Q: The target is a transglycosylase from Paenibacillus alvei, or possibly one domain of it: MNCTCNQCKHEFDIDVQSRVLFDDVEEMYFTCPKCSEHYRVTVSNTDIRKKIKQIQKATADGNVNRMKKLKKQVNKMVEDLKEEVKNHG
The starting binder is a 125-residue nanobody: QVQLVESGGGSVQAGGSLRLSCAASGQTSSIYVLGWFRQAPGKEREGVAALDLRRGLTYYADSVKGRFTVSLDNAKNTVYLQMNSLKPEDTALYYCAAGRLLFFFLVTRELIDYWGQGTQVTVSA

This is the structural model for those sequences.
Amino acid sequence: MNCTCNQCKHEFDIDVQSRVLFDDVEEMYFTCPKCSEHYRVTVSNTDIRKKIKQIQKATADGNVNRMKKLKKQVNKMVEDLKEEVKNHG
Amino acid sequence: QVQLVESGGGSVQAGGSLRLSCAASGQTSSIYVLGWFRQAPGKEREGVAALDLRRGLTYYADSVKGRFTVSLDNAKNTVYLQMNSLKPEDTALYYCAAGRLLFFFLVTRELIDYWGQGTQVTVSA
């Protein structure tokens, strides 16, 4: 996927990276290669990453009801974690 | 629940244009990312374009950049894909997608919350 930077208008191919923010919390992000503007894609913790693996297994098993339930849980867990990250120090 | 209904697909000759529409209805207040995917016969579904509504960012596949434009009419809860300078390789079933998490649109598309039924685009030489 290609994106136009909001800050400097440079067009670039997105390269998603990961870093640890604190404890077990990781950020997935990309940066504009010209102006270094930072774009967060998501945050995750150990529980979220485990749930994503469970969704992948449920999808591979064809368990549509479990897949949908887990997706709703992950959506909520990520939104809650975003608030926790915002309030962290 | 969110429902997505695509329209505007059809057949055109190479060099032509089409505009796809995707009307969203239901509980749309939690939708933060809208996008278009496509699947050609014998190929995997691939991302075409996406809107990150929170940041106002647009994303395009390299193969469509400069030819396709994604846009939103908030008043109608409708996302559009304007497709110009169409090529035979753009022939595919085009899907509207919607969700809360940008991560699913960029990294794990099979986890996206809502999909439309698809609209066929056929481009003849």
Where do they meet?

A: The binder's CDR2 lies against target strands and loops around Cys3, Asn6, Phe30 and Tyr39. Its CDR3 reaches from the target's Met28 and Val41 to a helical surface bearing Ile55, Lys71, Asn75 and Glu79. Numbering runs sequentially along each chain, without an antibody scheme. The structures and the effect of every sequence change are computed rather than measured.

Q: Will Tyr32 to Phe, Phe103 to Glu and Glu110 to Pro let the binder engage the target more strongly?

A: No, less strongly, by prediction. In CDR3, Phe103 rests on the target's Met28, Val41 and Thr42, whereas Glu103 forms a salt bridge with target Lys71. Pro110 meets target Thr59, the pose shifts, and binder Ile112 loses its backbone hydrogen bond to Lys71. Position 32, in CDR1, has no steady contact either way. A charge probably suits the greasy patch under position 103 poorly, though the edits are not separated. The starting binder remains the parent sequence.

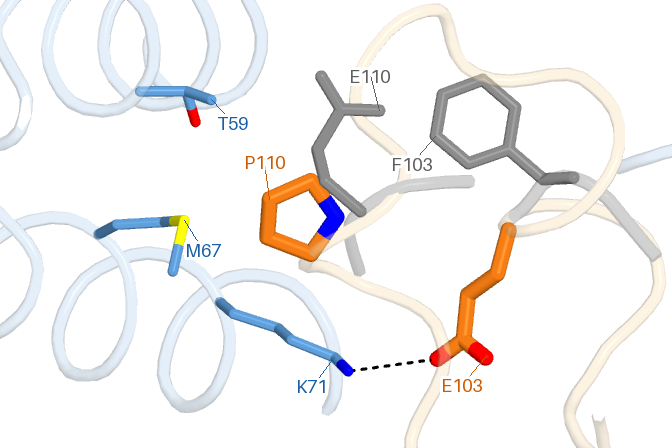
Phe103 to Glu and Glu110 to Pro near target Thr59, Met67 and Lys71, with the old binder laid onto the new pose, old side chains gray, new ones orange and target residues blue. Dashes in these pictures mark polar contacts in a single prediction; only those that persist from model to model count as bonds in the text.

Q: Compare a design carrying Arg54 to Asn, Leu111 to Asp and Asp113 to Asn with the parent sequence: which binds more tightly?

A: The parent sequence, by a wide predicted margin. There, CDR2's Arg54 pairs with target Glu79, while in CDR3 Leu111 leans on target Ile55 and Asp113 grazes target Lys71 and Asn75. The variant cannot be placed reliably, so its contacts are unknown. Putting a carboxylate against hydrophobic Ile55 is one plausible cost.

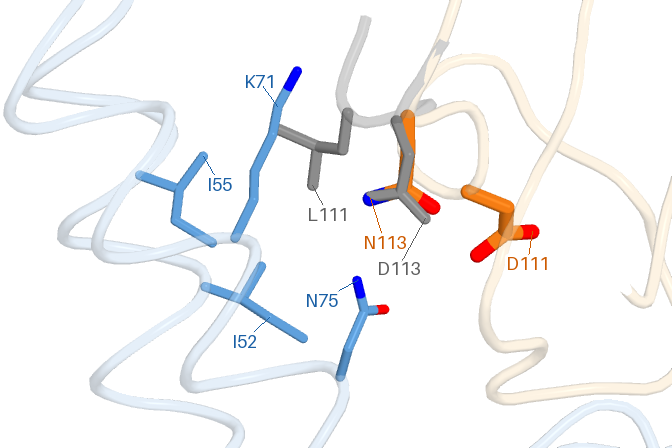
Leu111 to Asp and Asp113 to Asn, laid onto the earlier pose beside target Ile52, Ile55, Lys71 and Asn75.

Q: Does the binder bind better with Thr58 to Met?

A: No, the prediction is about the same, and the edit is dropped. Either residue at this CDR2 position only skims the target's Asn2, Cys3 and Thr4, so the longer side chain seems to find nothing extra to hold.

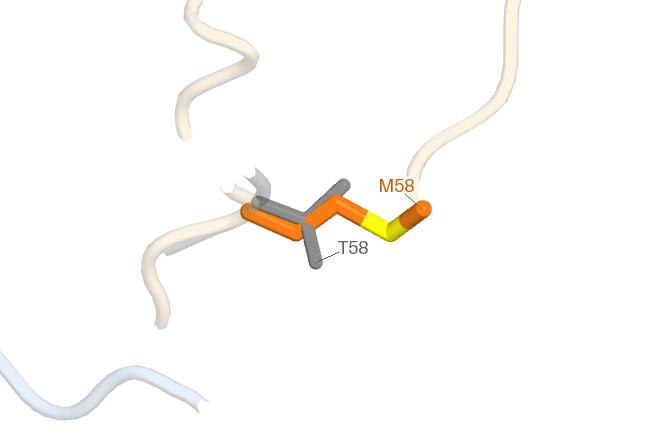
Thr58 to Met, with no target residue near enough to draw.

Q: Tell me what Arg55 to Pro, Leu57 to Pro and Asp113 to Gly do to affinity.

A: They lower predicted affinity sharply and leave no dependable pose. In the parent sequence, which stays, Arg55 makes a backbone hydrogen bond to target Asn6 and also bonds to the backbone of target Arg40. Leu57 nestles against the target's Cys3, Asn6 and Tyr39. Proline lacks an amide hydrogen and restricts the backbone, so two may distort CDR2, while glycine could loosen CDR3.

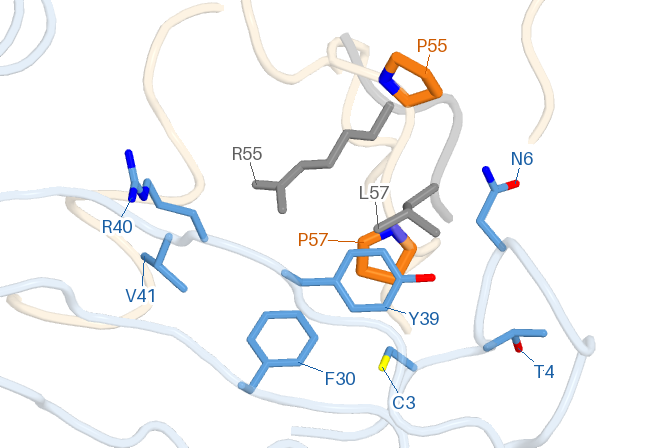
Leu57 to Pro and Arg55 to Pro near target Cys3, Asn6, Tyr39 and Arg40.

Q: Will Arg55 to Lys strengthen the binder's hold?

A: No, it is expected to hold about as strongly, so arginine stays. Lysine preserves the hydrogen bonds to target Asn6 and Arg40 and adds some packing against Arg40. Those bonds apparently do not require arginine's guanidinium group.

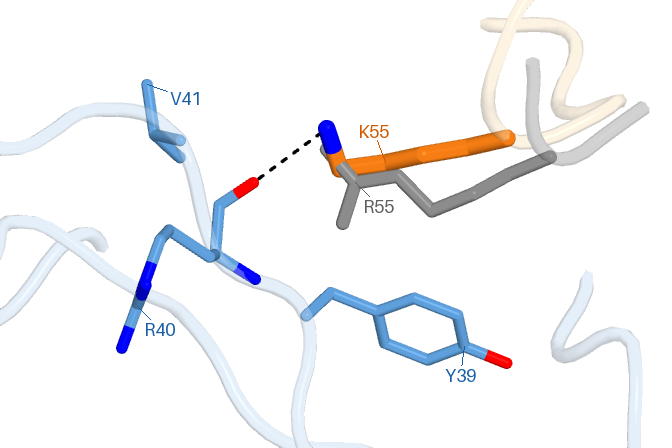
Arg55 to Lys beside target Tyr39, Arg40 and Val41.

Q: Which binds more tightly, the parent sequence or a design with Gly56 to Ala and Phe104 to Tyr?

A: Neither; they look equivalent in the predictions, and the parent sequence stands. Position 56 in CDR2 brushes target Asn6 either way. In CDR3, Phe104 hardly reaches target Val74 and Asn75, while tyrosine lies against Asn75 and hydrogen-bonds to it. Binder Val107 also gains contact with target Met28. The new bond may merely replace one with water.

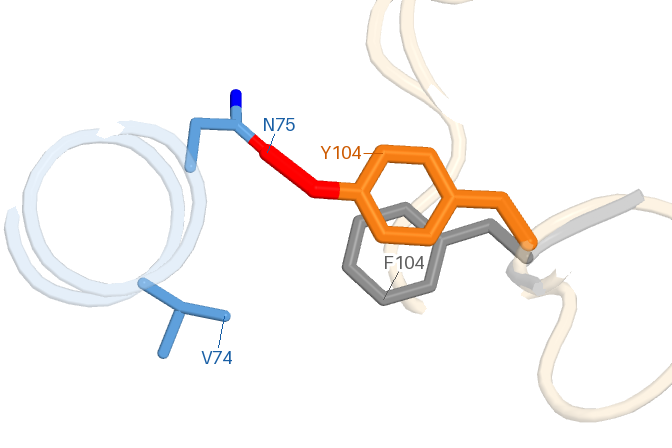
Phe104 to Tyr beside target Val74 and Asn75.

Q: Is binding better with Leu57 to Tyr and Leu102 to Ile?

A: No, it is predicted to be far worse, and both edits are discarded. Leu57 fits against target Cys3, Asn6 and Tyr39, while CDR3's Leu102 only grazes target Val41. Tyrosine may be too bulky, or the beta-branched isoleucine may disturb its loop. With no trustworthy pose for the variant, neither idea can be checked.

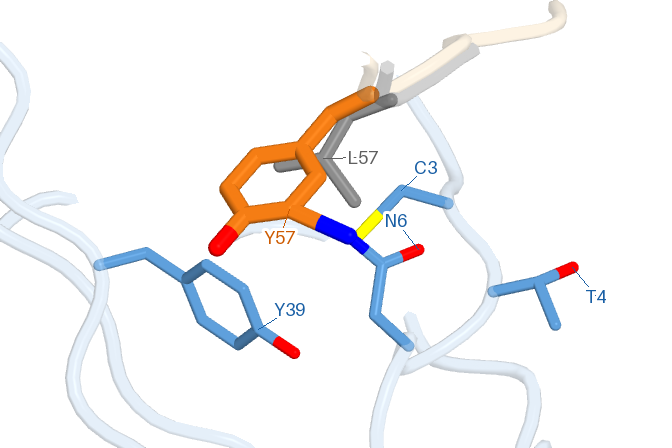
Leu57 to Tyr among target Cys3, Thr4, Asn6 and Tyr39.

Q: What do Arg54 to Ser and Phe103 to Tyr do to affinity?

A: They leave computed affinity about unchanged and are not kept. Tyr103 covers target Met28, Val41 and Thr42 just as phenylalanine does. Ser54 gives up the salt bridge to target Glu79, but also removes a positive charge near target Lys82, so those effects may offset each other.

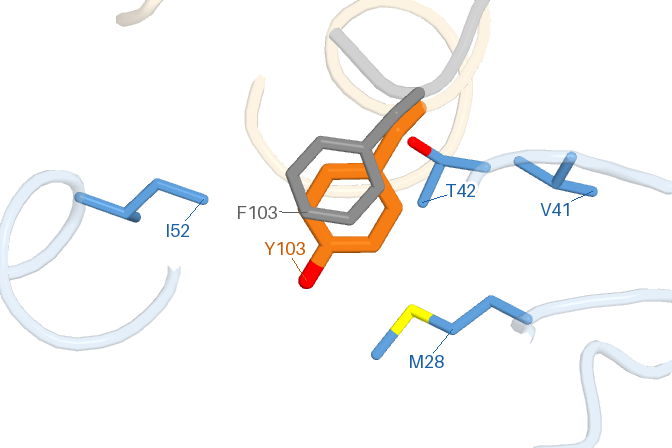
Phe103 to Tyr with target Met28, Val41, Thr42 and Ile52.

Q: Will Phe103 to Ile let the binder engage more strongly?

A: No, about as strongly, as modelled, so phenylalanine remains. Isoleucine contacts the same target Met28, Val41 and Thr42. Taken with the tyrosine and glutamate designs, this suggests the patch favors hydrophobic bulk, aromatic or not.

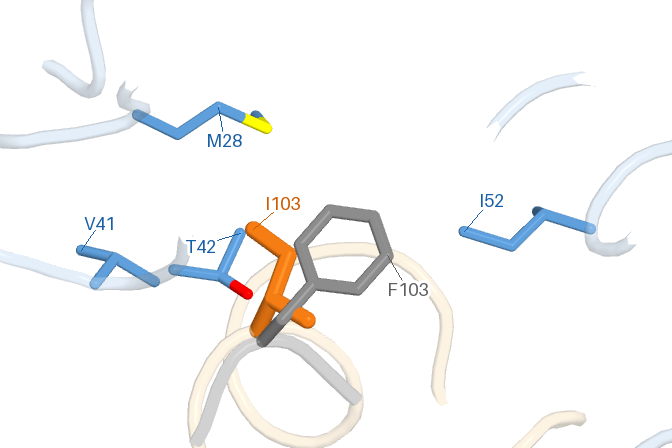
Phe103 to Ile with target Met28, Val41, Thr42 and Ile52.

Q: Compare Val107 to Ile with the parent sequence: which holds the target more tightly?

A: Neither is predicted to have the edge, and valine stays. In CDR3, Val107 lightly touches target Met28. Isoleucine reaches target Val16, but binder Leu106 comes off target Met1, perhaps an even trade.

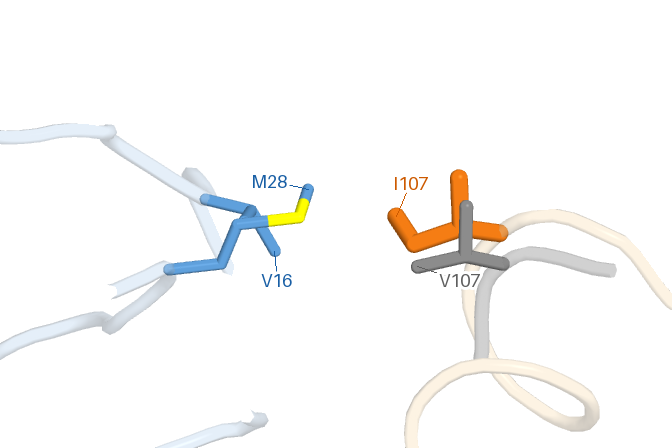
Val107 to Ile near target Val16 and Met28.

Q: Does the binder do better with Tyr59 to Ile?

A: Yes, predicted binding is better, and this design becomes the parent sequence. In CDR2, tyrosine lies on target Cys3, Ile14 and Phe30, whereas isoleucine sits against Met1 and Ile14. Farther away, binder Val107 settles onto target Met28 and binder Leu111 onto target Ile52. The smaller aliphatic side chain may let both loops seat more snugly.

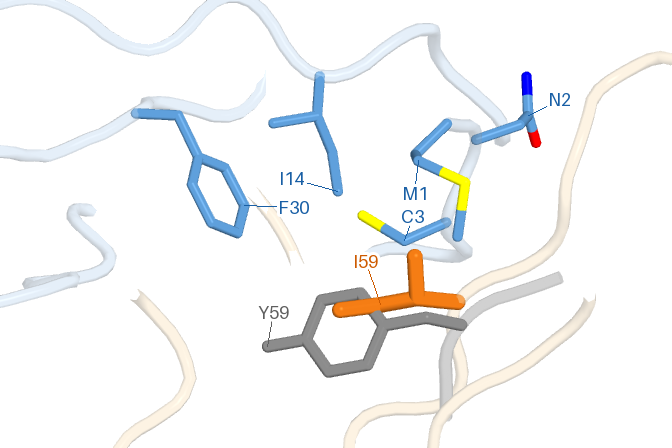
Tyr59 to Ile among target Met1, Cys3, Ile14 and Phe30.

Q: Tell me how Leu57 to Met, Leu106 to Tyr and Leu111 to Trp affect affinity.

A: They greatly lower modelled affinity, so the leucines stay. Met57 retains target Cys3, Phe30 and Tyr39, and Trp111 retains target Ile52 and Ile55. But CDR3's Leu106 tucks against target Met1, Ile14 and Phe30, while tyrosine finds no lasting contact. Binder Arg100 and Asp113 also lose their hold on target Asn75, with Asp113 pairing with Lys71 instead. A poor fit at 106 is the likeliest cause, though it is not isolated.

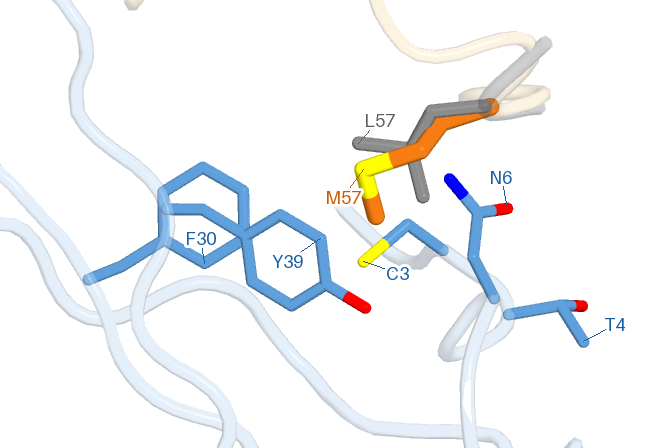
Leu57 to Met beside target Cys3, Phe30 and Tyr39.

Q: Will Asp113 to Gln make the binder engage more strongly?

A: No, the expected strength is similar, and the edit is left behind. Aspartate's hydrogen bond to target Asn75 fades to a glancing contact. In possible compensation, binder Arg100 gains a salt bridge with target Glu79, and binder Phe104 closes onto Asn75.

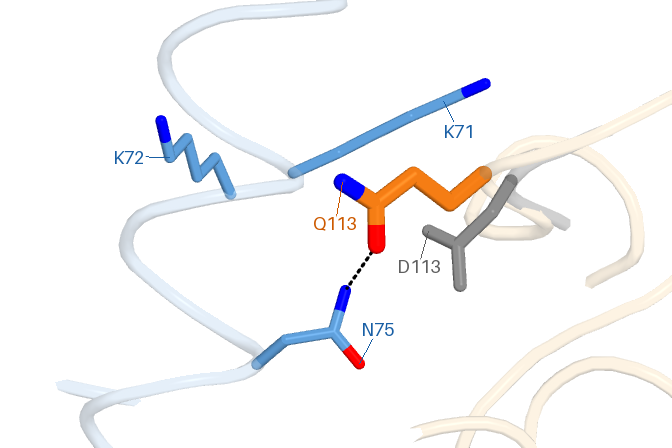
Asp113 to Gln near target Lys71, Lys72 and Asn75.

Q: Which is tighter, the Asp113 to Asn design or the parent sequence?

A: Neither; their predicted binding is alike, so aspartate remains. Asparagine only brushes target Lys71 and Asn75, again suggesting the hydrogen bond is dispensable. It also hints that this edit's earlier companions, Asn54 and Asp111, were more to blame for that design's fall, although the parent sequence differs.

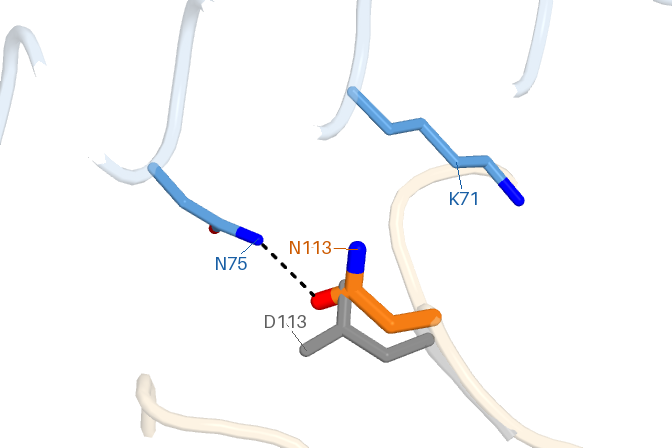
Asp113 to Asn near target Lys71 and Asn75.

Q: Does the binder bind better with Gly99 to Met and Glu110 to Ile?

A: Yes, better by prediction, and both CDR3 edits join the parent sequence. Ile110 keeps glutamate's contact with target Thr59 and its backbone hydrogen bond to target Lys71, and adds packing against Gln56. Binder Ala61 and Phe105 now meet target Met1, and binder Leu106 meets target Val41. A nonpolar side chain may suit this helical surface. Position 99 has no steady target contact before or after, but methionine could stiffen the loop, so the credit cannot be assigned.

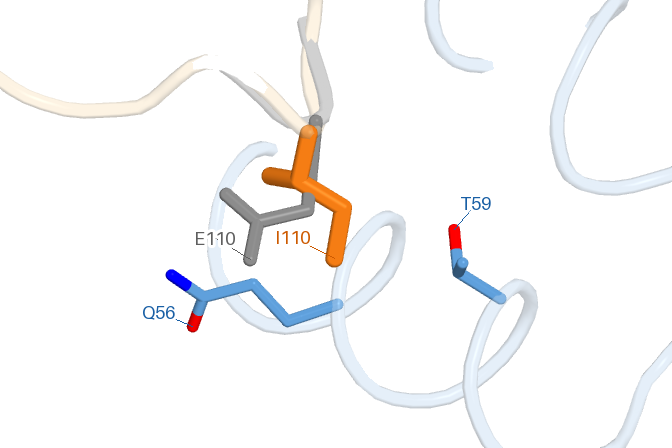
Glu110 to Ile beside target Gln56 and Thr59.

Q: What happens to affinity with Arg55 to Asn, Arg100 to His and Phe104 to Gly?

A: Predicted affinity rises, making this the new parent sequence. Asn55 keeps the backbone hydrogen bond to target Asn6 but drops the bond to Arg40. In CDR3, Arg100 rests on target Asn75; histidine does too, and also lies against target Glu79 and hydrogen-bonds to it. Gly104 gives up only a faint touch on Asn75. Binder Ile110 and Leu111 lose target Thr59 and Ile52, respectively. Histidine's fit may explain the gain, but any of the edits could contribute.

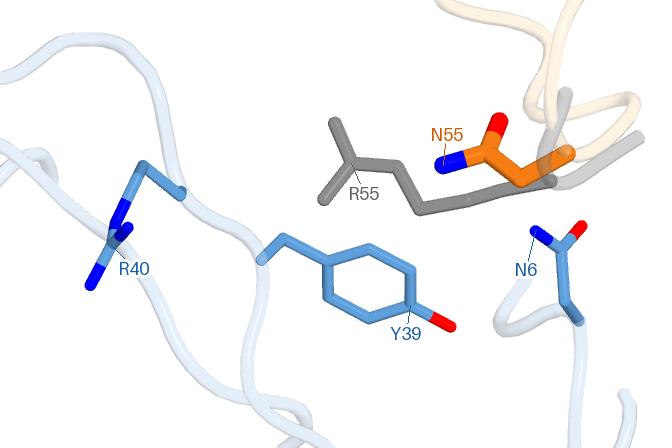
Arg55 to Asn near target Asn6, Tyr39 and Arg40.

Q: Will Leu102 to Phe and Ile110 to Thr let the binder engage more strongly?

A: No, far less strongly in the prediction, so neither is kept. Thr110 preserves the backbone bond to target Lys71 but exchanges isoleucine's packing against target Ile55 and Gln56 for Thr59. Leu102 skims target Phe30 and Val41, and phenylalanine skims only Val41. Lost hydrophobic cover on the helix or crowding within CDR3 could matter, though these modest contact changes do not fully explain so large a drop.

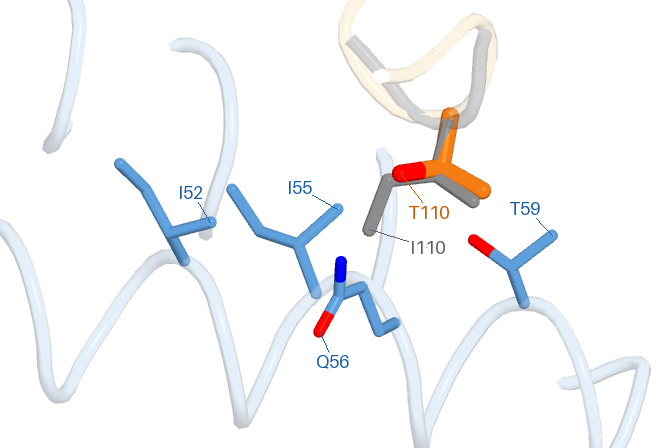
Ile110 to Thr with target Ile52, Ile55, Gln56 and Thr59.

Q: Which design comes out best overall?

A: The one carrying Arg55 to Asn, Tyr59 to Ile, Gly99 to Met, Arg100 to His, Phe104 to Gly and Glu110 to Ile. Its interface is modelled with confidence, and it is predicted to bind far better than the start.
Its sequence is: QVQLVESGGGSVQAGGSLRLSCAASGQTSSIYVLGWFRQAPGKEREGVAALDLRNGLTIYADSVKGRFTVSLDNAKNTVYLQMNSLKPEDTALYYCAAMHLLFGFLVTRILIDYWGQGTQVTVSA

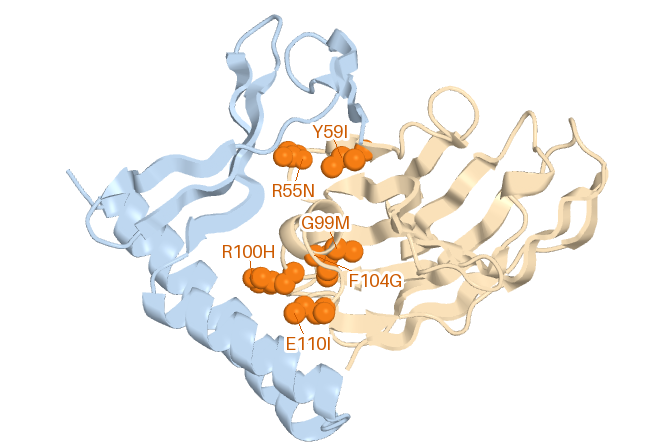
The whole final complex, with the target pale blue, the binder pale orange and side chains that differ from the start as orange spheres.

Q: What does this target want from a binder?

A: The predictions favor well-fitted hydrophobic side chains on two surfaces. Around the target's strands, these are binder Leu57, Ile59 and Leu106, plus phenylalanine, tyrosine or isoleucine at 103. Against target Ile55 on the helical side, they are binder Ile110 and Leu111.

The favored polar contacts include backbone hydrogen bonds from binder positions 55 and 60 to target Asn6 and Asn2, and from 110 and 112 to target Lys71, with binder His100 bonding to target Glu79. Binder positions 54, 58, 104 and 113 look more forgiving.

The warnings all come from combined edits, so they are tentative. The predictions disfavor acidic residues at binder positions 103 and 111, prolines in CDR2, threonine in place of Ile110, and large aromatics replacing the interface leucines.